How does a nanobody cover a surface where aromatic and aliphatic side chains lie among charged ones? Burying the oily groups is favorable, but any charge buried with them loses its water and needs a new partner. The surface here belongs to a putative cyanobacterial protein of the TIGR03792 family from Xenococcus sp. PCC 7305, shown whole or perhaps as one domain.

Target: MGENKLKVLQTFLMIIEWLGFLVKPQLREKFLAEDQKIWTPILAESAGFLGKEIWLDPARDDRVFIIVRWRSREQWKAISPELLAEIDQKFALAMGTDNYQMLESTEYQSSKSIISS

Starting nanobody: EVQLVESGGGLVQTGDSLRLSCAASGSILSTSTMAWFRQAPGKQRELVARVNSQGITTYADFAKVRFTISRDTAKQTVYLQMSSLRPEDTAVYYCAVVLFHSGYWGQGTQVTVSS

Predicted complex (target, then binder):
Amino acid sequence: MGENKLKVLQTFLMIIEWLGFLVKPQLREKFLAEDQKIWTPILAESAGFLGKEIWLDPARDDRVFIIVRWRSREQWKAISPELLAEIDQKFALAMGTDNYQMLESTEYQSSKSIISS
Amino acid sequence: EVQLVESGGGLVQTGDSLRLSCAASGSILSTSTMAWFRQAPGKQRELVARVNSQGITTYADFAKVRFTISRDTAKQTVYLQMSSLRPEDTAVYYCAVVLFHSGYWGQGTQVTVSS
């Protein structure tokens, strides 16, 4: 008989990067597409990259949140600022700088994950 | 690691002026957009002002008359000049590099405006 238990994923203290954005509502779908095309591949090349989620607020159609899980702060910060600036400029050209704004950049530590098996 | 250190906060009275400073290690300011954010107790953090590497500035509506952001690239310093301060400007003010995924964020400086 199989059992239905919650599992605690035993993880090292991971770093959660939480970015919040204001985006013109009519361009939110484009923002997501350009983010996936331009930013995600660069982040995924880092050995510290564990995953990325996009959160949308069902009550506010001008909000996007990007959540990145990093193995360690050291590996996250090993991505050179020069590379980040280059990719940021490509993204800004694709989107137009007047069409979005980063409002939040917050760091958290994740200690446990509990999932349904 | 790049460090951002804010200073210049304090307790002031309604109507006073205050100048915040953000010192950055290295040459990050010459190539990056810098910003001031603020967070009052129980509220979400919000943009106050930003200045890009070319000197172009953007302000939140509440700030565009009373606050001025500037940068001194030679000193690797970004400033926020605040005038006509009001109690609702009471918050922790943060300096940040506005560069996705950089995570360069200061520890904040408290500004308290008494009536």
């Amino acid at each position: 008989m199989g059992e239905n238990k919650l599992k605690v994923l035993q993880t090292f203290l991971m770093i959660i990067e939480w970015l919040g954005f204001l985006v013109k509502p009519q361009l939110r779908e484009k923002f997501l597409a350009e983010d996936q095309k331009i930013w995600t591949p660069i982040l995924a090349e880092s050995a510290g990259f564990l995953g990325k989620e996009i959160w949308l607020d069902p009550a506010r159609d001008d909000r996007v949140f990007i959540i990145v899980r990093w193995r360690s702060r050291e590996q996250w910060k090993a991505i050179s600022p020069e590379l980040l600036a280059e990719i940021d400029q490509k993204f800004a050209l694709a989107m137009g700088t007047d069409n979005y704004q980063m409002l939040e950049s917050t760091e958290y530590q994740s200690s446990k994950s509990i999932i349904s098996s | 690691e790049v460090q951002l250190v804010e200073s210049g906060g304090g307790l002031v009275q309604t109507g006073d002026s205050l100048r915040l400073s953000c010192a950055a290690s290295g040459s990050i300011l010459s190539t990056s957009t810098m910003a001031w954010f603020r967070q009052a107790p129980g509220k979400q953090r919000e943009l106050v002002a930003r200045v890009n590497s070319q000197g172009i500035t953007t302000y939140a509506d509440f700030a565009k008359v009373r606050f001025t952001i500037s940068r001194d690239t030679a000193k690797q310093t970004v400033y926020l000049q605040m005038s006509s301060l009001r109690p609702e400007d009471t918050a922790v003010y943060y300096c940040a590099v506005v560069l996705f995924h950089s995570g360069y964020w200061g520890q904040g400086t408290q500004v308290t405006v008494s009536s």

All structures and rankings are computed predictions of the interface, and no experiment supports them. Numbering runs sequentially along each chain rather than by an antibody scheme, and edited positions are always the binder's. Each mutant is made from, and compared with, the best design so far, called the template.

## Lysine at 100

CDR3's F100 lies against the target's F21, W39, F91, Y100 and M102. What does F to K at position 100 do?

It is predicted to be very harmful, leaving no reliable binding pose. This largely aromatic patch probably offers little compensation for burying a charge.

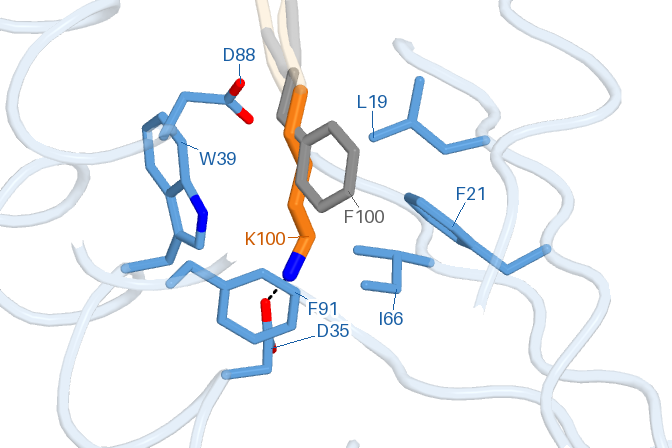
F to K at position 100 near the target's F21, W39 and F91, with the old side chain gray, the new one orange and target residues blue. The close-ups each come from a single predicted structure, whose polar contacts are dashed; the discussion ignores those that don't recur across predictions.

## Glutamate at 104

Y104 in CDR3 rests on the target's P81. How does Y to E at position 104 fare?

The mutant ranks far lower and cannot be placed with confidence. A carboxylate is presumably a poor substitute for a ring against proline.

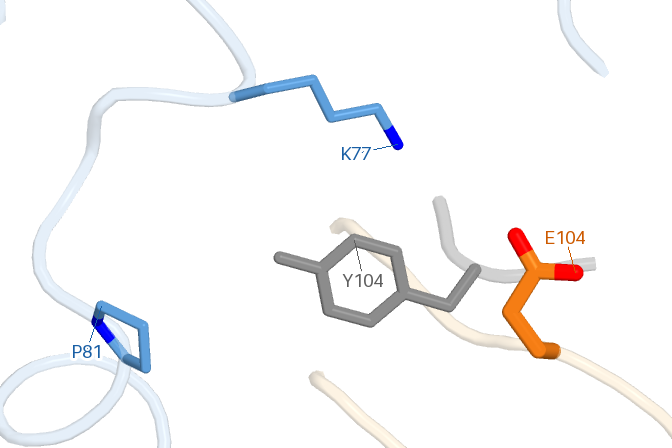
Y to E at position 104, with the target's K77 and P81.

## Leucine at 101

CDR3's H101 touches the target's E17, W39 and L43, hydrogen-bonding to E17 and, through backbone, to E17 and W76. What follows from H to L at position 101?

The predicted effect is strongly negative, and no dependable pose emerges. Leucine keeps the bulk but may fall short because it lacks both a ring and a hydrogen-bonding side chain.

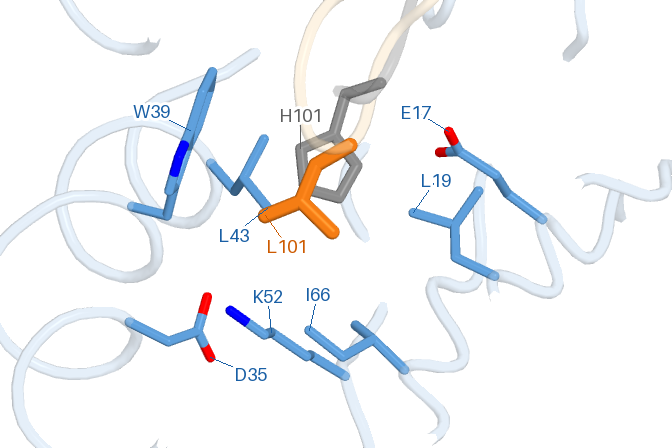
H to L at position 101, with the target's E17, W39 and L43.

## Positions 31, 100, 101 and 102

CDR1's T31 has no stable contact, F100 and H101 sit as described, and S102 makes a backbone hydrogen bond with the target's K77. What about T to L at position 31, F to V at 100, H to Y at 101 and S to G at 102 together?

This mutant outperforms the template in silico and replaces it. Y101 packs against the target's L19, D35, W39, L43, K52, I66 and V68, hydrogen-bonding to D35 and K52. V100 retains the target's F21, W39 and F91. Backbone hydrogen bonds link L31, V100 and G102 to the target's Q89, D88 and E17, respectively. Elsewhere, the binder's V2 and R50 gain contacts while F37 and L99 each lose one. Tyrosine's fit is suggestive, but no edit can be credited alone.

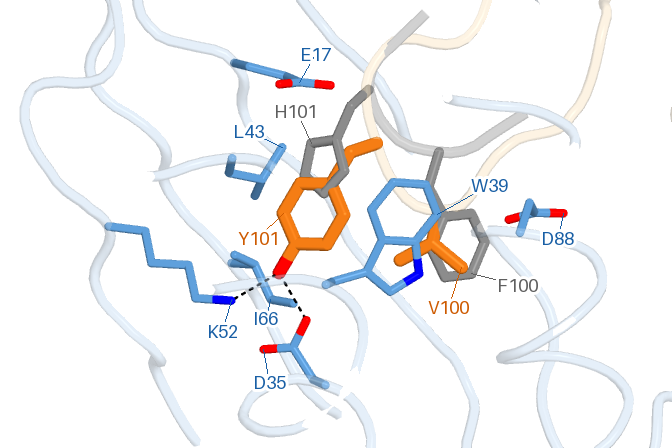
H to Y at position 101 and F to V at 100, with the target's D35, W39, K52 and D88.

## Phenylalanine at 101

Y101 both packs and hydrogen-bonds to the target's D35 and K52. What is the effect of Y to F at position 101?

It ranks far worse. Most of the packing survives, but the D35 contact and both hydrogen bonds vanish, suggesting that the hydroxyl satisfies charges beside the ring.

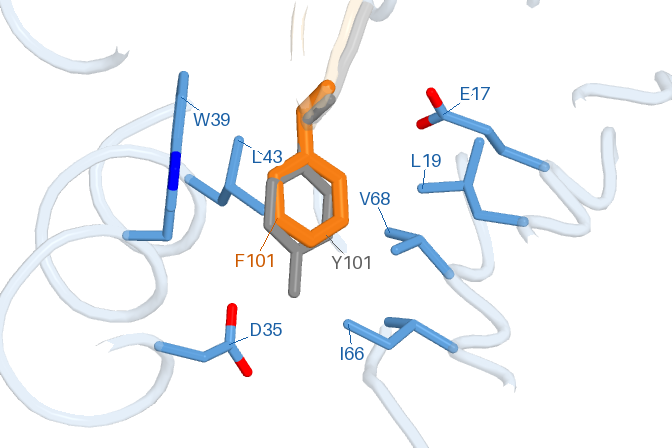
Y to F at position 101, with the target's D35, W39 and L43.

## Valine at 32

CDR1's S32 only grazes the target's A85. Does S to V at position 32 matter?

It is predicted to be helpful, and the mutant becomes the template. Valine also only grazes A85, and the binder's I28 leaves the target's P81, so the contacts do not explain the gain.

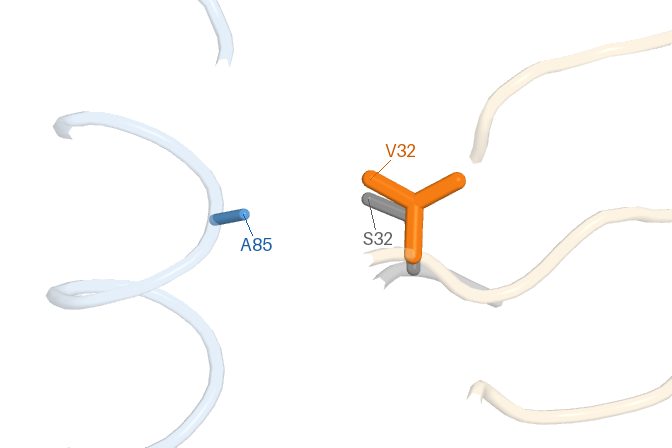
S to V at position 32, with the target's A85.

## Positions 31, 32, 100 and 102

L31, V100 and G102 form their backbone hydrogen bonds, V100 meets the aromatic patch, and V32 brushes the target's A85. How do L to R at position 31, V to A at 32, V to K at 100 and G to S at 102 fare?

They rank far lower, with no credible pose. Lysine at 100 is a suspect given its earlier result, though it is not isolated here.

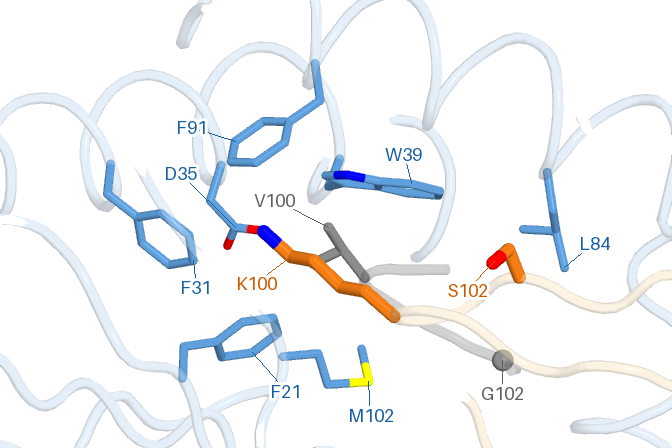
V to K at position 100 and G to S at 102, with the target's F21, W39 and F91.

## Positions 99, 101, 102 and 103

In CDR3, L99 leans on the target's L84 and D88, Y101 fills its pocket, G102 bonds to the target's E17, and G103 skims its K77. What happens with L to E at position 99, Y to E at 101, G to L at 102 and G to F at 103?

The predicted effect is severely negative, and docking becomes uncertain. Acids near the target's D88 and D35, or bulk replacing the glycines, could each contribute.

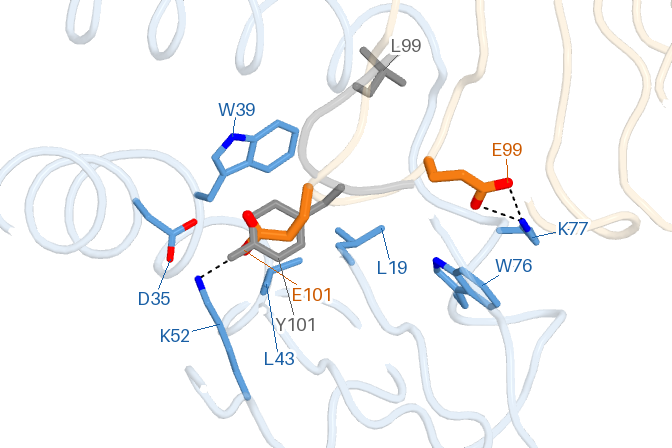
Y to E at position 101 and L to E at 99, with the target's D35, W39 and K52.

## Phenylalanine at 29

CDR1's L29 makes no lasting target contact. What comes of L to F at position 29?

It is predicted to be harmless, ranking about level, and the template stays. F29 makes no lasting contact either. The binder's S27 and I28 gain contacts around the target's P81 and E82 while its E1 loses the target's R73 and K77, perhaps an even trade.

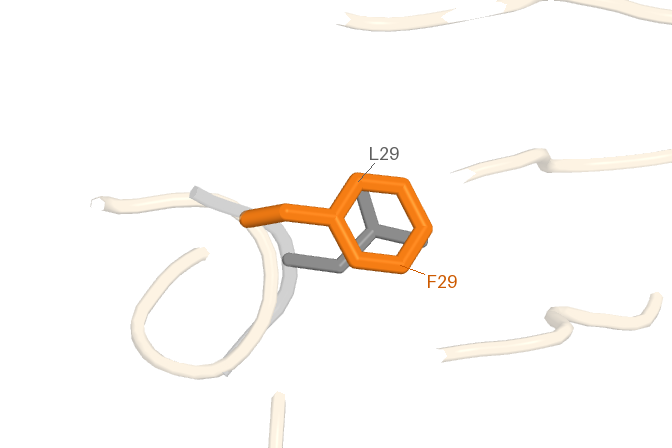
L to F at position 29, with no target residue near enough to draw.

## Positions 32, 98, 100 and 101

V32 and CDR3's V98 lightly touch the target's A85 and D88, respectively, while V100 and Y101 pack extensively. What of V to A at position 32, V to I at 98, V to W at 100 and Y to H at 101?

The mutant badly underperforms in silico and lacks a trustworthy pose. Tryptophan may crowd the aromatic patch, but the four effects cannot be separated.

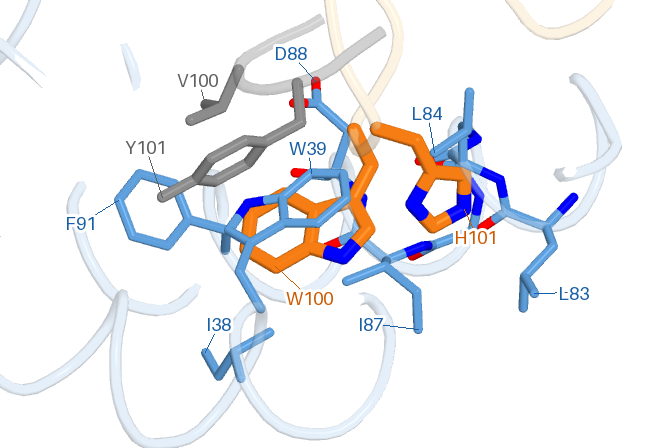
Y to H at position 101 and V to W at 100, laid onto the template's pose, with the target's W39, D88 and F91.

## Threonine at 98

V98 scarcely reaches the target's D88. Where does V to T at position 98 rank?

It ranks lower. Threonine makes only faint contact with the target's D88 and M102, which explains little; the nonpolar valine may help support the loop.

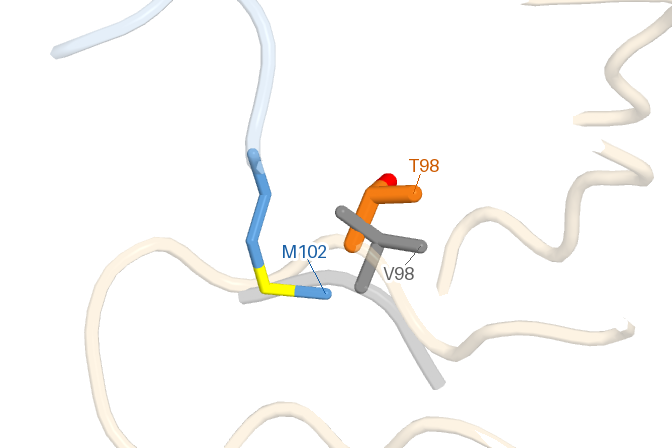
V to T at position 98, with the target's M102.

## Valine at 103

G103 has just a glancing contact with the target's K77. What does G to V at position 103 bring?

The predicted effect is negative. The pose shifts, V103 displaces the binder's W105 from the target's S105, and CDR1 settles against the target's A85. The loop may need glycine's small size or flexibility.

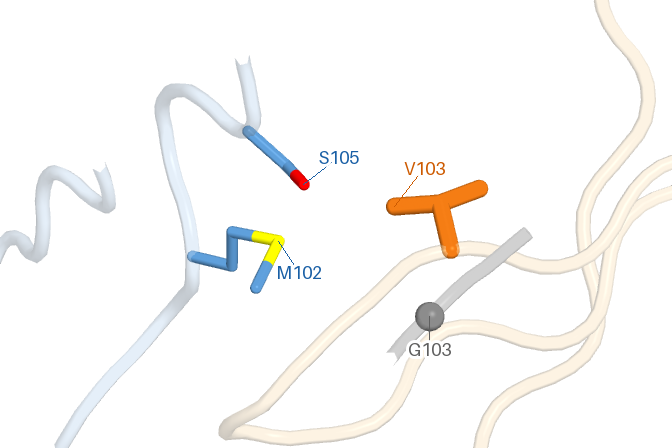
G to V at position 103, with the target's M102 and S105.

## Positions 50, 99, 100 and 104

CDR2's R50 brushes the target's T97 and D98, and Y104 brushes its K77, P81 and L84; L99 and V100 pack as before. How do R to A at position 50, L to Y at 99, V to P at 100 and Y to F at 104 combine?

They are predicted to be very harmful, with no convincing pose. One possible cause is proline, which restricts the backbone at a position that hydrogen-bonds to the target's D88.

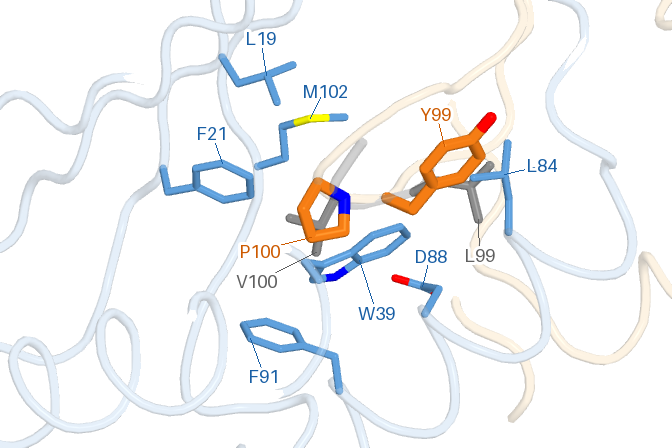
V to P at position 100 and L to Y at 99, with the target's W39, L84 and D88.

## Histidine at 101

Y101 spans the pocket from the target's D35 and K52 to its V68. What does Y to H at position 101 do alone?

It ranks worse, though by less than phenylalanine did. Histidine keeps both hydrogen bonds but no longer packs on D35 or V68, so the smaller ring seems to supply the polarity without filling the space.

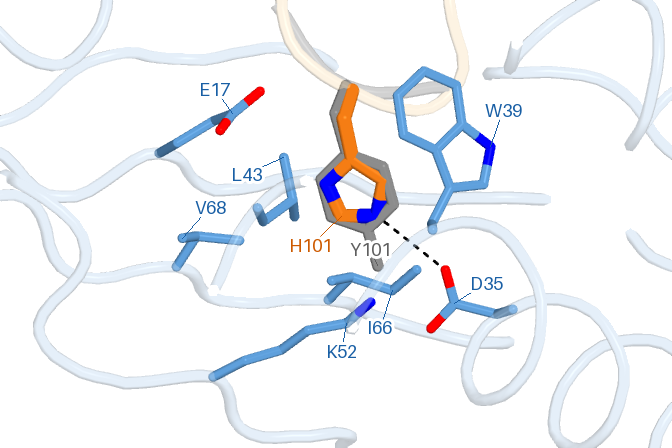
Y to H at position 101, with the target's D35, K52 and V68.

## Aspartate at 103

G103 sits at the edge of contact with the target's K77. How does G to D at position 103 turn out?

It ranks far lower, despite a salt bridge to K77 and hydrogen bonds with the target's K77 and S105. The binder's E1 loses the target's R73 and K77, and Y101 stops packing on its D35. As with valine, a side chain here appears to disturb the wider fit.

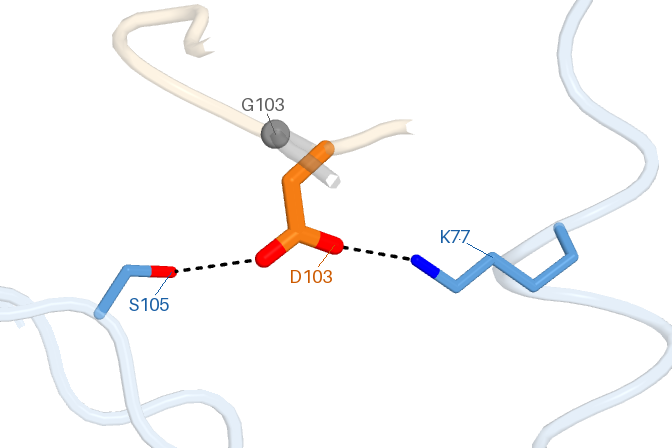
G to D at position 103, with the target's K77 and S105.

## Arginine at 101

Y101 contacts the target's acidic D35, basic K52 and several nonpolar residues. What results from Y to R at position 101?

The mutant underperforms heavily in silico, with no pose to rely on. Arginine could pair with D35, but probably suits neither K52 nor the oily lining.

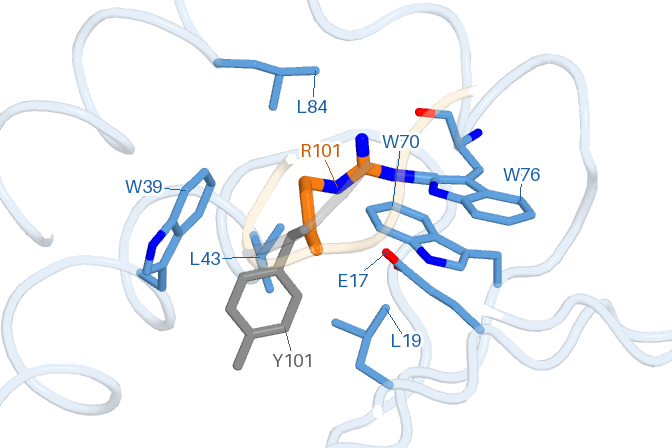
Y to R at position 101, with the target's E17, L19, W39 and L43.

## Positions 50, 100, 101 and 102

R50 grazes the target's T97 and D98, V100 and Y101 occupy their sites, and G102 bonds to the target's E17. What about R to N at position 50, V to R at 100, Y to F at 101 and G to D at 102?

The predicted effect is strongly negative. In a shifted pose, R100 and D102 form salt bridges with the target's D35 and K77, respectively, while N50 brushes its Q101. These apparently cannot offset the losses, which include tyrosine's hydrogen bonds and the binder's E1 contacts.

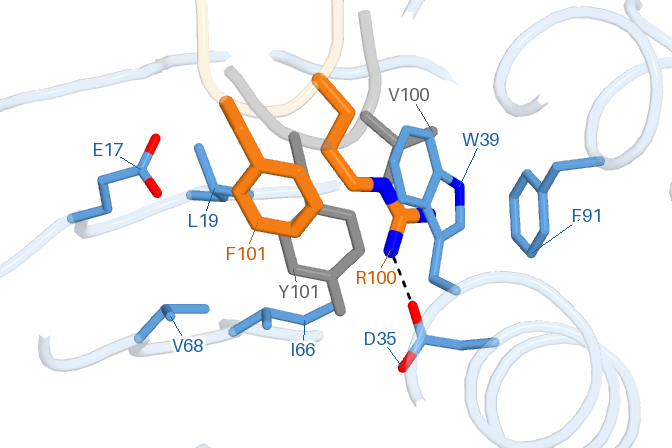
Y to F at position 101 and V to R at 100, with the target's D35, W39 and F91.

## What the target wants

The best design carries T to L at position 31, S to V at 32, F to V at 100, H to Y at 101 and S to G at 102. It ranks far higher than the start, with a moderately confident predicted interface.

Final nanobody: EVQLVESGGGLVQTGDSLRLSCAASGSILSLVTMAWFRQAPGKQRELVARVNSQGITTYADFAKVRFTISRDTAKQTVYLQMSSLRPEDTAVYYCAVVLVYGGYWGQGTQVTVSS

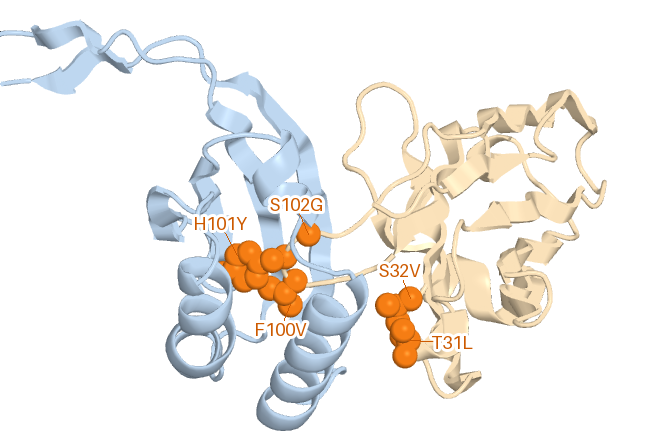
The final complex, with the target pale blue, the binder pale orange and the changed side chains as orange spheres.

The predictions favor an interface carried by CDR3. Position 101 wants tyrosine, with its ring among the target's L19, W39, L43, I66 and V68 and its hydroxyl between D35 and K52. Position 100 suits a nonpolar side chain against the target's F21, W39 and F91. Glycine is favored at 103, and valine at 32 and 98. The binder's L31, L99 and G102 add contacts, though none was tested alone, as do its framework residues E1, V2 and W105.

The predictions argue against charges at 100, 101, 103 and 104, and against giving up tyrosine's hydroxyl. They also discourage adding salt bridges at the expense of the existing fit.